# Reading the interface of a minibinder and a YcfA family protein

A tryptophan sits on a strand of the target, a bacterial YcfA family protein, within a site rich in lysines. The site also includes a loop bearing tyrosine, isoleucine and methionine.

Target sequence: MRIVRPRKDVETALENKGFRKNNNDHRKFVYYSLSGKKTSIWTKTSHGTSHKDISLDNLKKMAKQCRLTLQDFCDLLDCPLSREEYEQRMVSGGYIMLKQI

Starting minibinder: GEEQEELFEEAVEKGKEIMKKLANVDVPLRQFSREEDGEMIYDFLLQGDAEEFVSLFIDLDEDGEVEVQVNEEEAEPIEAVEKFKEKAAELVQ

Predicted complex (target, then binder):
Amino acid sequence: MRIVRPRKDVETALENKGFRKNNNDHRKFVYYSLSGKKTSIWTKTSHGTSHKDISLDNLKKMAKQCRLTLQDFCDLLDCPLSREEYEQRMVSGGYIMLKQI
Amino acid sequence: GEEQEELFEEAVEKGKEIMKKLANVDVPLRQFSREEDGEMIYDFLLQGDAEEFVSLFIDLDEDGEVEVQVNEEEAEPIEAVEKFKEKAAELVQ
């Protein structure tokens, strides 16, 4: 598990997994369902004071905002957890409702 | 610290009261909590149509810091709960 990650890498990974930058704050990322519907799940890459790197503590905060354990969040970023599987977990957990799929 | 923990508890209780008053409305609602290693999260969601929702996310981390979100906005804990209440009332009308 990486202790620190470049912010740009995290932002790119989030976008690859269906998160979109907020038009008014490019550090905010909102998950859009596979059908293109906006959800209530969002996170930010502006945690803490680092402009270039995201610390482990901030990755923990992001994981909570994405309704994942830290390990599952790292798997989301690093590819093993697909967007399709992420969405299935969020629907199963009730964080995304059927109307949004 | 202690002030942050009190704000967390107040925000959570107010959120629960709001959700309890909405239990009989014809709008899907969800409430979740997680507690692990001194961290606590409460998550309140009202779902209207696909992109009509009101969410309140309350996080108390292991350092005792509270972060509260209402939809895509961060706000002070009690202010956020009041915004959640207002948005919830609008949604269920």

All structures and binding changes here come from computation, not measurement. Each trial mutates the running best, initially the starting design, and is compared with it.

## Trial 1: E to K at positions 62 and 73

The binder's loop residue E62 forms a salt bridge with target K60, while E73, in strand 5, only grazes target K28 and W42. With K at both positions, does predicted binding go up, go down or stay flat?

Down, so the starting design stays. K62 finds no steady partner, K73 still only grazes, and binder E74 stops packing against target K44. Added positive charge probably suits this lysine-rich site poorly, though the two effects cannot be separated.

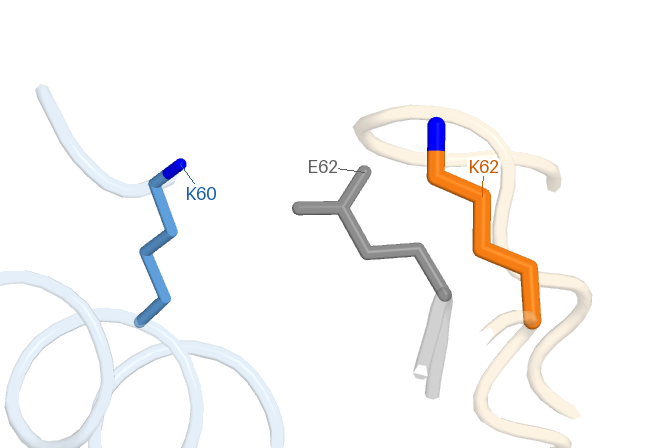
E to K at position 62, with the old side chain gray, the new one orange and target K60 blue. Dashes in these pictures mark polar contacts in a single prediction; a bond that most other predictions lack is treated as absent in the text.

## Trial 2: F to E at position 53

Binder F53, in strand 3, rests against target K38, T39 and S40. Should E be avoided here?

Yes, predicted binding drops sharply. The variant cannot be placed reliably on the target, which suggests that this loop needs a broad nonpolar partner despite its lysine.

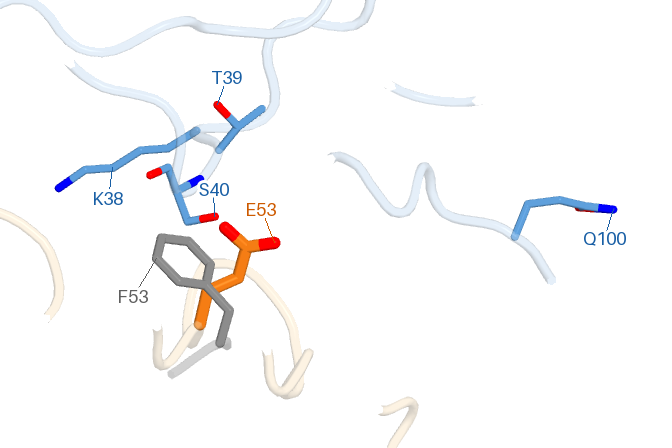
F to E at position 53, with target K38, T39 and S40.

## Trial 3: E to D at position 73

Binder E73, in strand 5, makes only glancing contact with target K28 and W42. Which word fits the D variant's predicted binding, stronger or weaker?

Weaker, by a wide margin, and no dependable bound structure emerges. D keeps the charge and is just one carbon shorter, so the faint original contacts do not explain the loss.

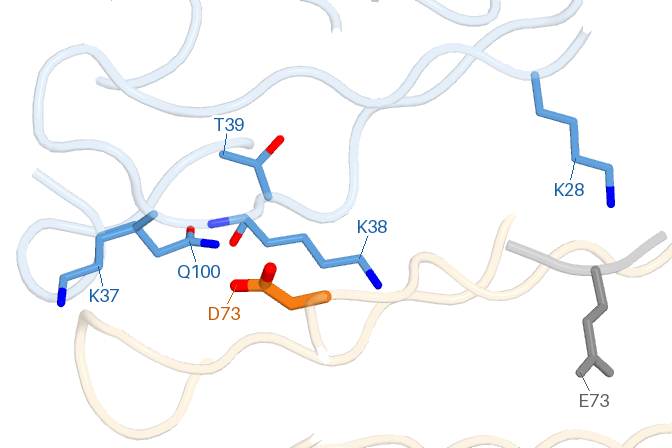
E to D at position 73, overlaid on the earlier design's pose, with target K28, K37 and K38.

## Trial 4: L to K at position 45

Binder L45, in strand 2, lies against target M97. What happens to binding when the binder carries K here?

It is predicted to deteriorate. K45 still touches target M97 and hydrogen bonds to S40, Q100 and the backbone of Y95. However, binder E51 loses its packing with target K38, as does binder F57 with target K64 and Q65. The new bonds may not repay the cost of partly burying a charge and loosening the fit elsewhere.

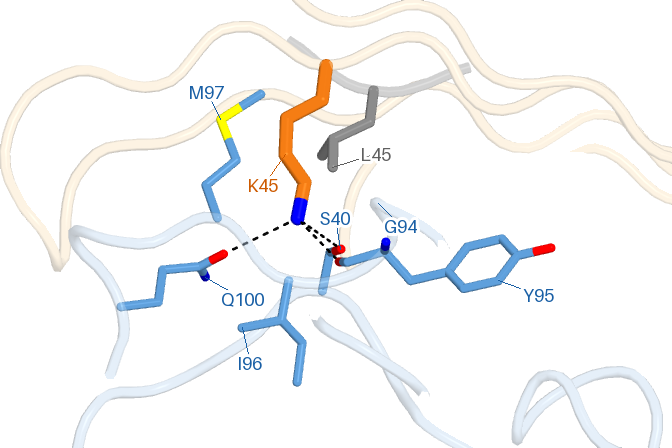
L to K at position 45, with target S40, Y95, M97 and Q100.

## Trial 5: A to P at position 50 and E to G at position 74

The binder's loop residue A50 touches target K37 and makes a backbone hydrogen bond to Q100. Binder E74, in strand 5, lies against target W42 and K44, forming a salt bridge with the latter. With P50 and G74, is predicted binding up, down or flat?

Far down, with no trustworthy model of the complex. Proline restricts the backbone, and glycine removes the acidic side chain, so either could be responsible.

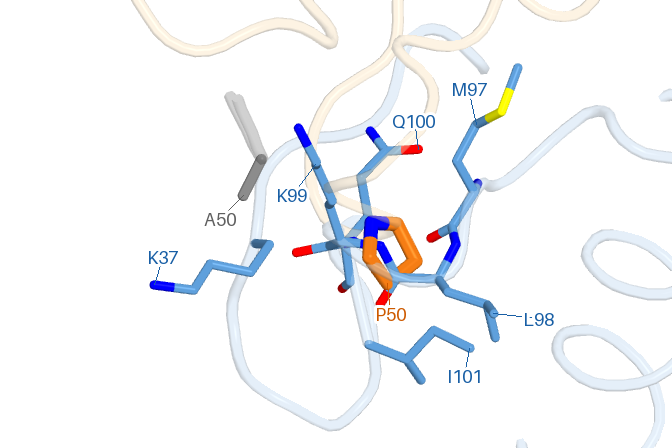
A to P at position 50, overlaid on the earlier design's pose, with target K37 and Q100.

## Trial 6: Q to K at position 47 and E to R at position 67

Binder Q47, in strand 2, contacts target M97 and Q100. Binder E67, in strand 4, forms a salt bridge with target K61. Should the pairing of K47 and R67 be avoided?

Yes, computed binding falls steeply, and the binder's placement becomes uncertain. Repulsion between R67 and target K61 is plausible, but K47 may contribute too.

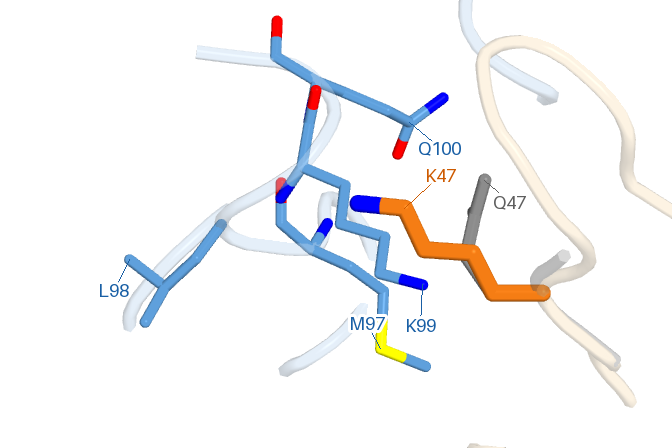
Q to K at position 47, overlaid on the earlier design's pose, with target M97, K99 and Q100.

## Trial 7: F to P at position 57

Binder F57, in strand 3, sits against target K64, Q65 and R67. Is the P variant expected to bind more strongly or more weakly?

More weakly, and its contacts cannot be assigned reliably. Proline removes the aromatic ring and lacks the backbone hydrogen used to pair strands, so both packing and sheet structure may suffer.

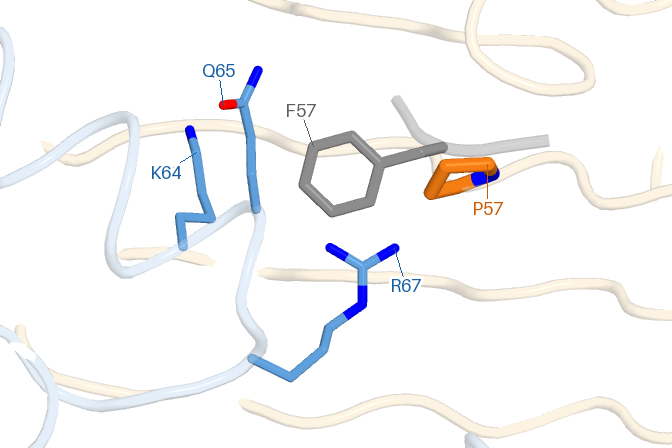
F to P at position 57, with target K64, Q65 and R67.

## Trial 8: D to E at position 43 and F to D at position 57

Binder D43, in strand 2, forms a salt bridge with target R67 and touches Y95. Binder F57 covers target K64, Q65 and R67. What happens to binding with E43 and D57?

It probably worsens, according to the prediction, which yields no clear bound arrangement. An acid may be a poor substitute for the ring even beside positive residues, although lengthening residue 43 could also matter.

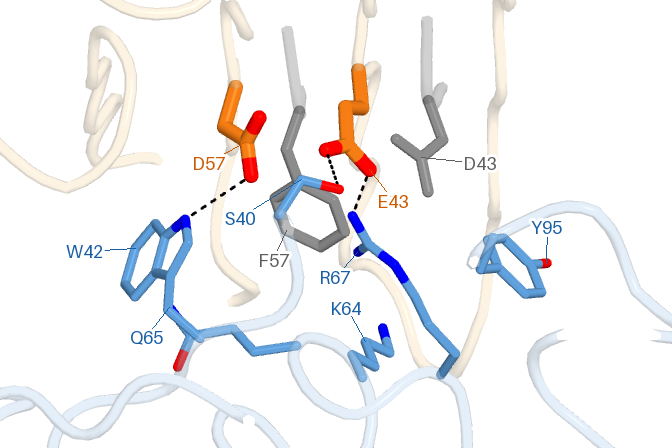
F to D at position 57 and D to E at position 43, with target K64, Q65, R67 and Y95.

## Trial 9: F to R at position 53 and D to V at position 59

In the binder's strand 3, F53 meets target K38, T39 and S40, while D59 packs against target K64 and forms a salt bridge with it. Do R53 and V59 send predicted binding up, send it down or leave it flat?

Down, and heavily, so the starting design remains the running best. No convincing complex is found. Replacing a ring with a positive charge near target K38 may hurt, as may losing the salt bridge.

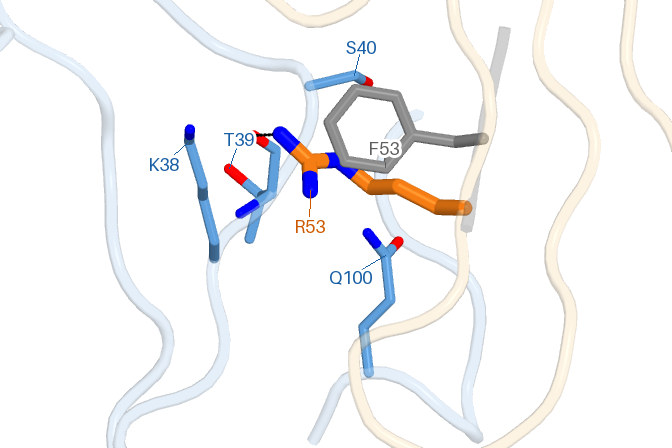
F to R at position 53, with target K38, T39 and S40.

## Trial 10: Q to F at position 47 and D to E at position 49

In the binder's strand 2, Q47 touches target M97 and Q100, and D49 just brushes target K99. Should the combination of F47 and E49 be avoided?

No, it greatly boosts predicted binding, and both mutations enter the running best. F47 packs against target M97, while E49 has no lasting contact. Binder Q69 gains a hydrogen bond to the backbone of target W42. Meanwhile, binder R30 and L45 lose contact with target M97, and binder F32 with target G93. A ring suits methionine's nonpolar side chain, making F47 a plausible cause, but neither mutation is tested alone.

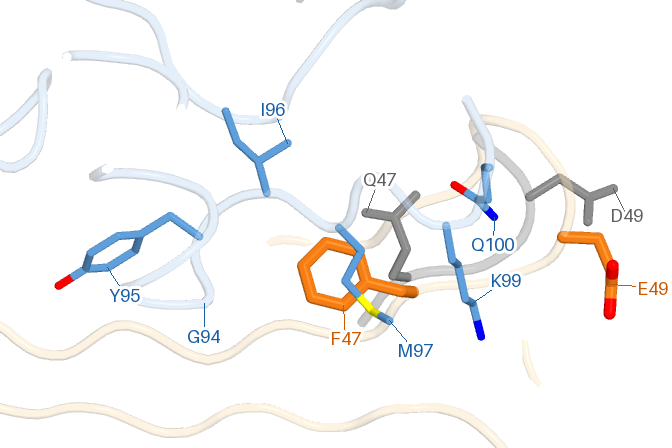
Q to F at position 47 and D to E at position 49, with target M97, K99 and Q100.

## Trial 11: F to R at position 32 and N to Y at position 71

Binder F32, in strand 1, rests on target G94 and Y95. The binder's loop residue N71 makes a backbone hydrogen bond to target W42. Which describes predicted binding with R32 and Y71, stronger or weaker?

Much weaker, so neither is kept. The bound geometry is uncertain. R32 might spoil a nonpolar contact, or the bulky Y71 might disturb the backbone pairing.

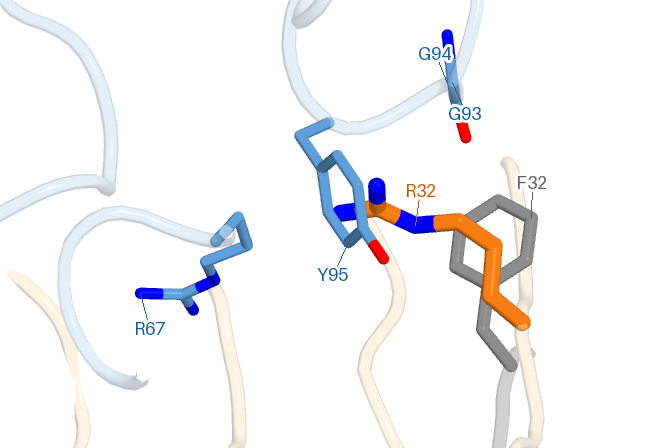
F to R at position 32, overlaid on the earlier design's pose, with target R67, G94 and Y95.

## Trial 12: F to I at position 32

The ring of binder F32 lies against target G94 and Y95. What happens to binding when I takes its place?

It is predicted to improve, and I32 joins the running best. I32 keeps both contacts, and binder F47 now also reaches target I96. Isoleucine is nonpolar, smaller and well suited to strands, so it may let the sheet settle more closely against this loop.

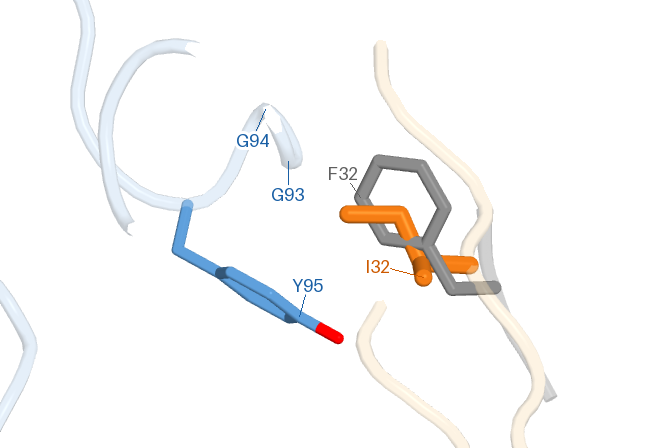
F to I at position 32, with target G93, G94 and Y95.

## Trial 13: R to M at position 34

Binder R34, in strand 1, lies along target R67 and hydrogen bonds to Y95. With M here, is modelled binding up, down or flat?

Down, so R34 stays. M34 scarcely reaches target Y95, and binder Q69 loses its bond to the backbone of target W42. Arginine's reach and hydrogen-bonding tip appear useful here, despite the site's positive charge.

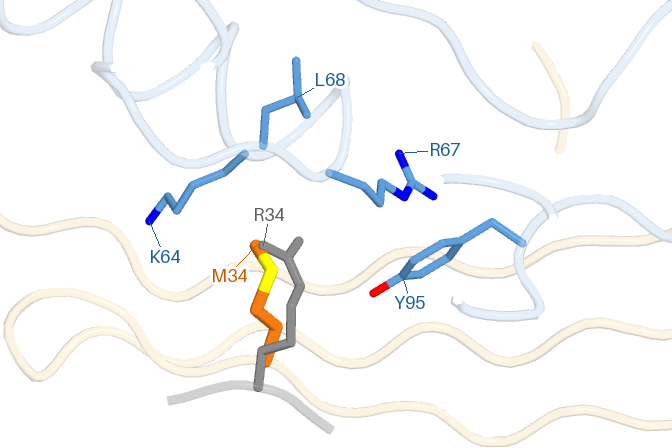
R to M at position 34, with target R67 and Y95.

## Trial 14: F to Y at position 47 and N to H at position 71

Binder F47 nestles against target I96 and M97, and binder N71 has its backbone hydrogen bond to target W42. Should Y47 with H71 be avoided?

Yes, predicted binding drops greatly, leaving no reliable picture of the complex. A hydroxyl could be unwelcome in the nonpolar patch, or a ring could fit poorly at position 71. Both trials that replace N71 fare badly, but each includes another mutation.

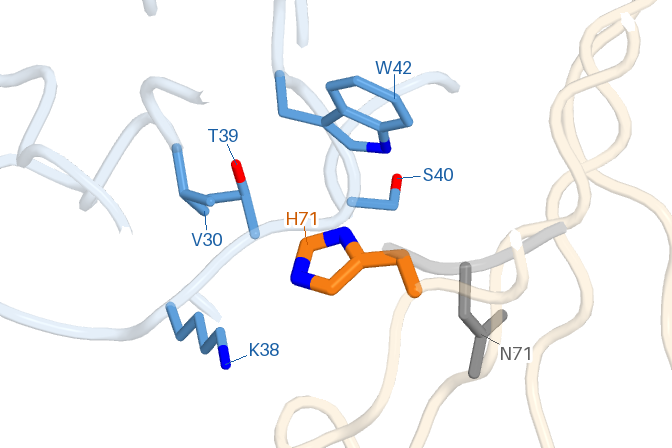
N to H at position 71, with target V30, S40 and W42.

## Trial 15: D to S at position 43

Binder D43, in strand 2, pairs its charge with target R67 and packs against Y95. Is the S variant's computed binding stronger or weaker?

Weaker, so D43 is retained. S43 still touches target Y95, but the salt bridge is gone, which likely explains the decline. Binder F57 also loses target Q65, and binder Q69 loses its bond to the backbone of target W42.

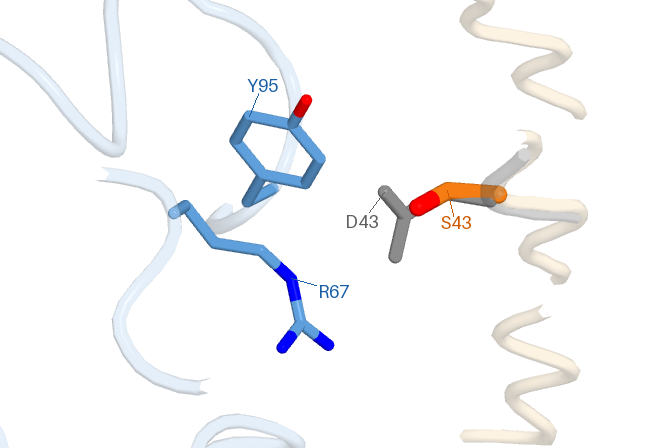
D to S at position 43, with target R67 and Y95.

## Trial 16: E to P at position 74

Binder E74, in strand 5, contacts target W42 and K44, with a salt bridge to the lysine. What happens to binding when the binder carries P here?

It is expected to deteriorate severely, and the mutation is dropped. P74 touches only target W42. The salt bridge from binder E67 to target K61 also disappears, along with binder F57's contact with target Q65 and binder Q69's bond to the target backbone at W42. Proline probably both removes a useful charge and distorts the strand.

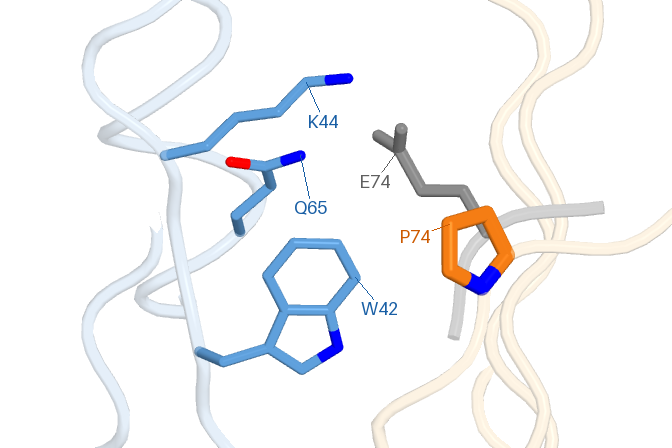
E to P at position 74, with target W42, K44 and Q65.

## The overall best design

The best design comes from trial 12 and carries F to I at position 32, Q to F at position 47 and D to E at position 49. It is predicted to bind far better than the start, and its interface is modelled with confidence.

Final sequence: GEEQEELFEEAVEKGKEIMKKLANVDVPLRQISREEDGEMIYDFLLFGEAEEFVSLFIDLDEDGEVEVQVNEEEAEPIEAVEKFKEKAAELVQ

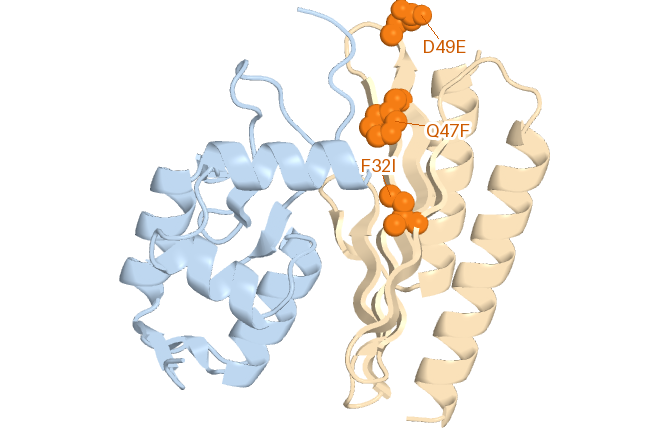
The whole final complex, with the target pale blue, the binder pale orange and side chains that differ from the start as orange spheres.

## What this target wants from a binder

The predictions favor nonpolar side chains against the target loop from G94 to M97, namely binder I32 and F47, the latter introduced together with E49. They also favor keeping the binder's rings at F53, against target T39 and S40, and at F57, against target K64, Q65 and R67.

Around this packing, the favored design pairs binder acids with target bases: D43 with R67, E62 with K60, E67 with K61 and E74 with K44. Of these, only positions 43 and 74 are tested singly. Binder R34 hydrogen bonds to target Y95, while binder Q69 and N71 do so to target W42.

The predictions argue against reversing those acids, putting charges at binder positions 32, 45, 53 or 57, placing proline in strands, or enlarging residue 71, although several of these warnings rest on paired mutations. They also favor E over D at position 73, for reasons the contacts do not reveal.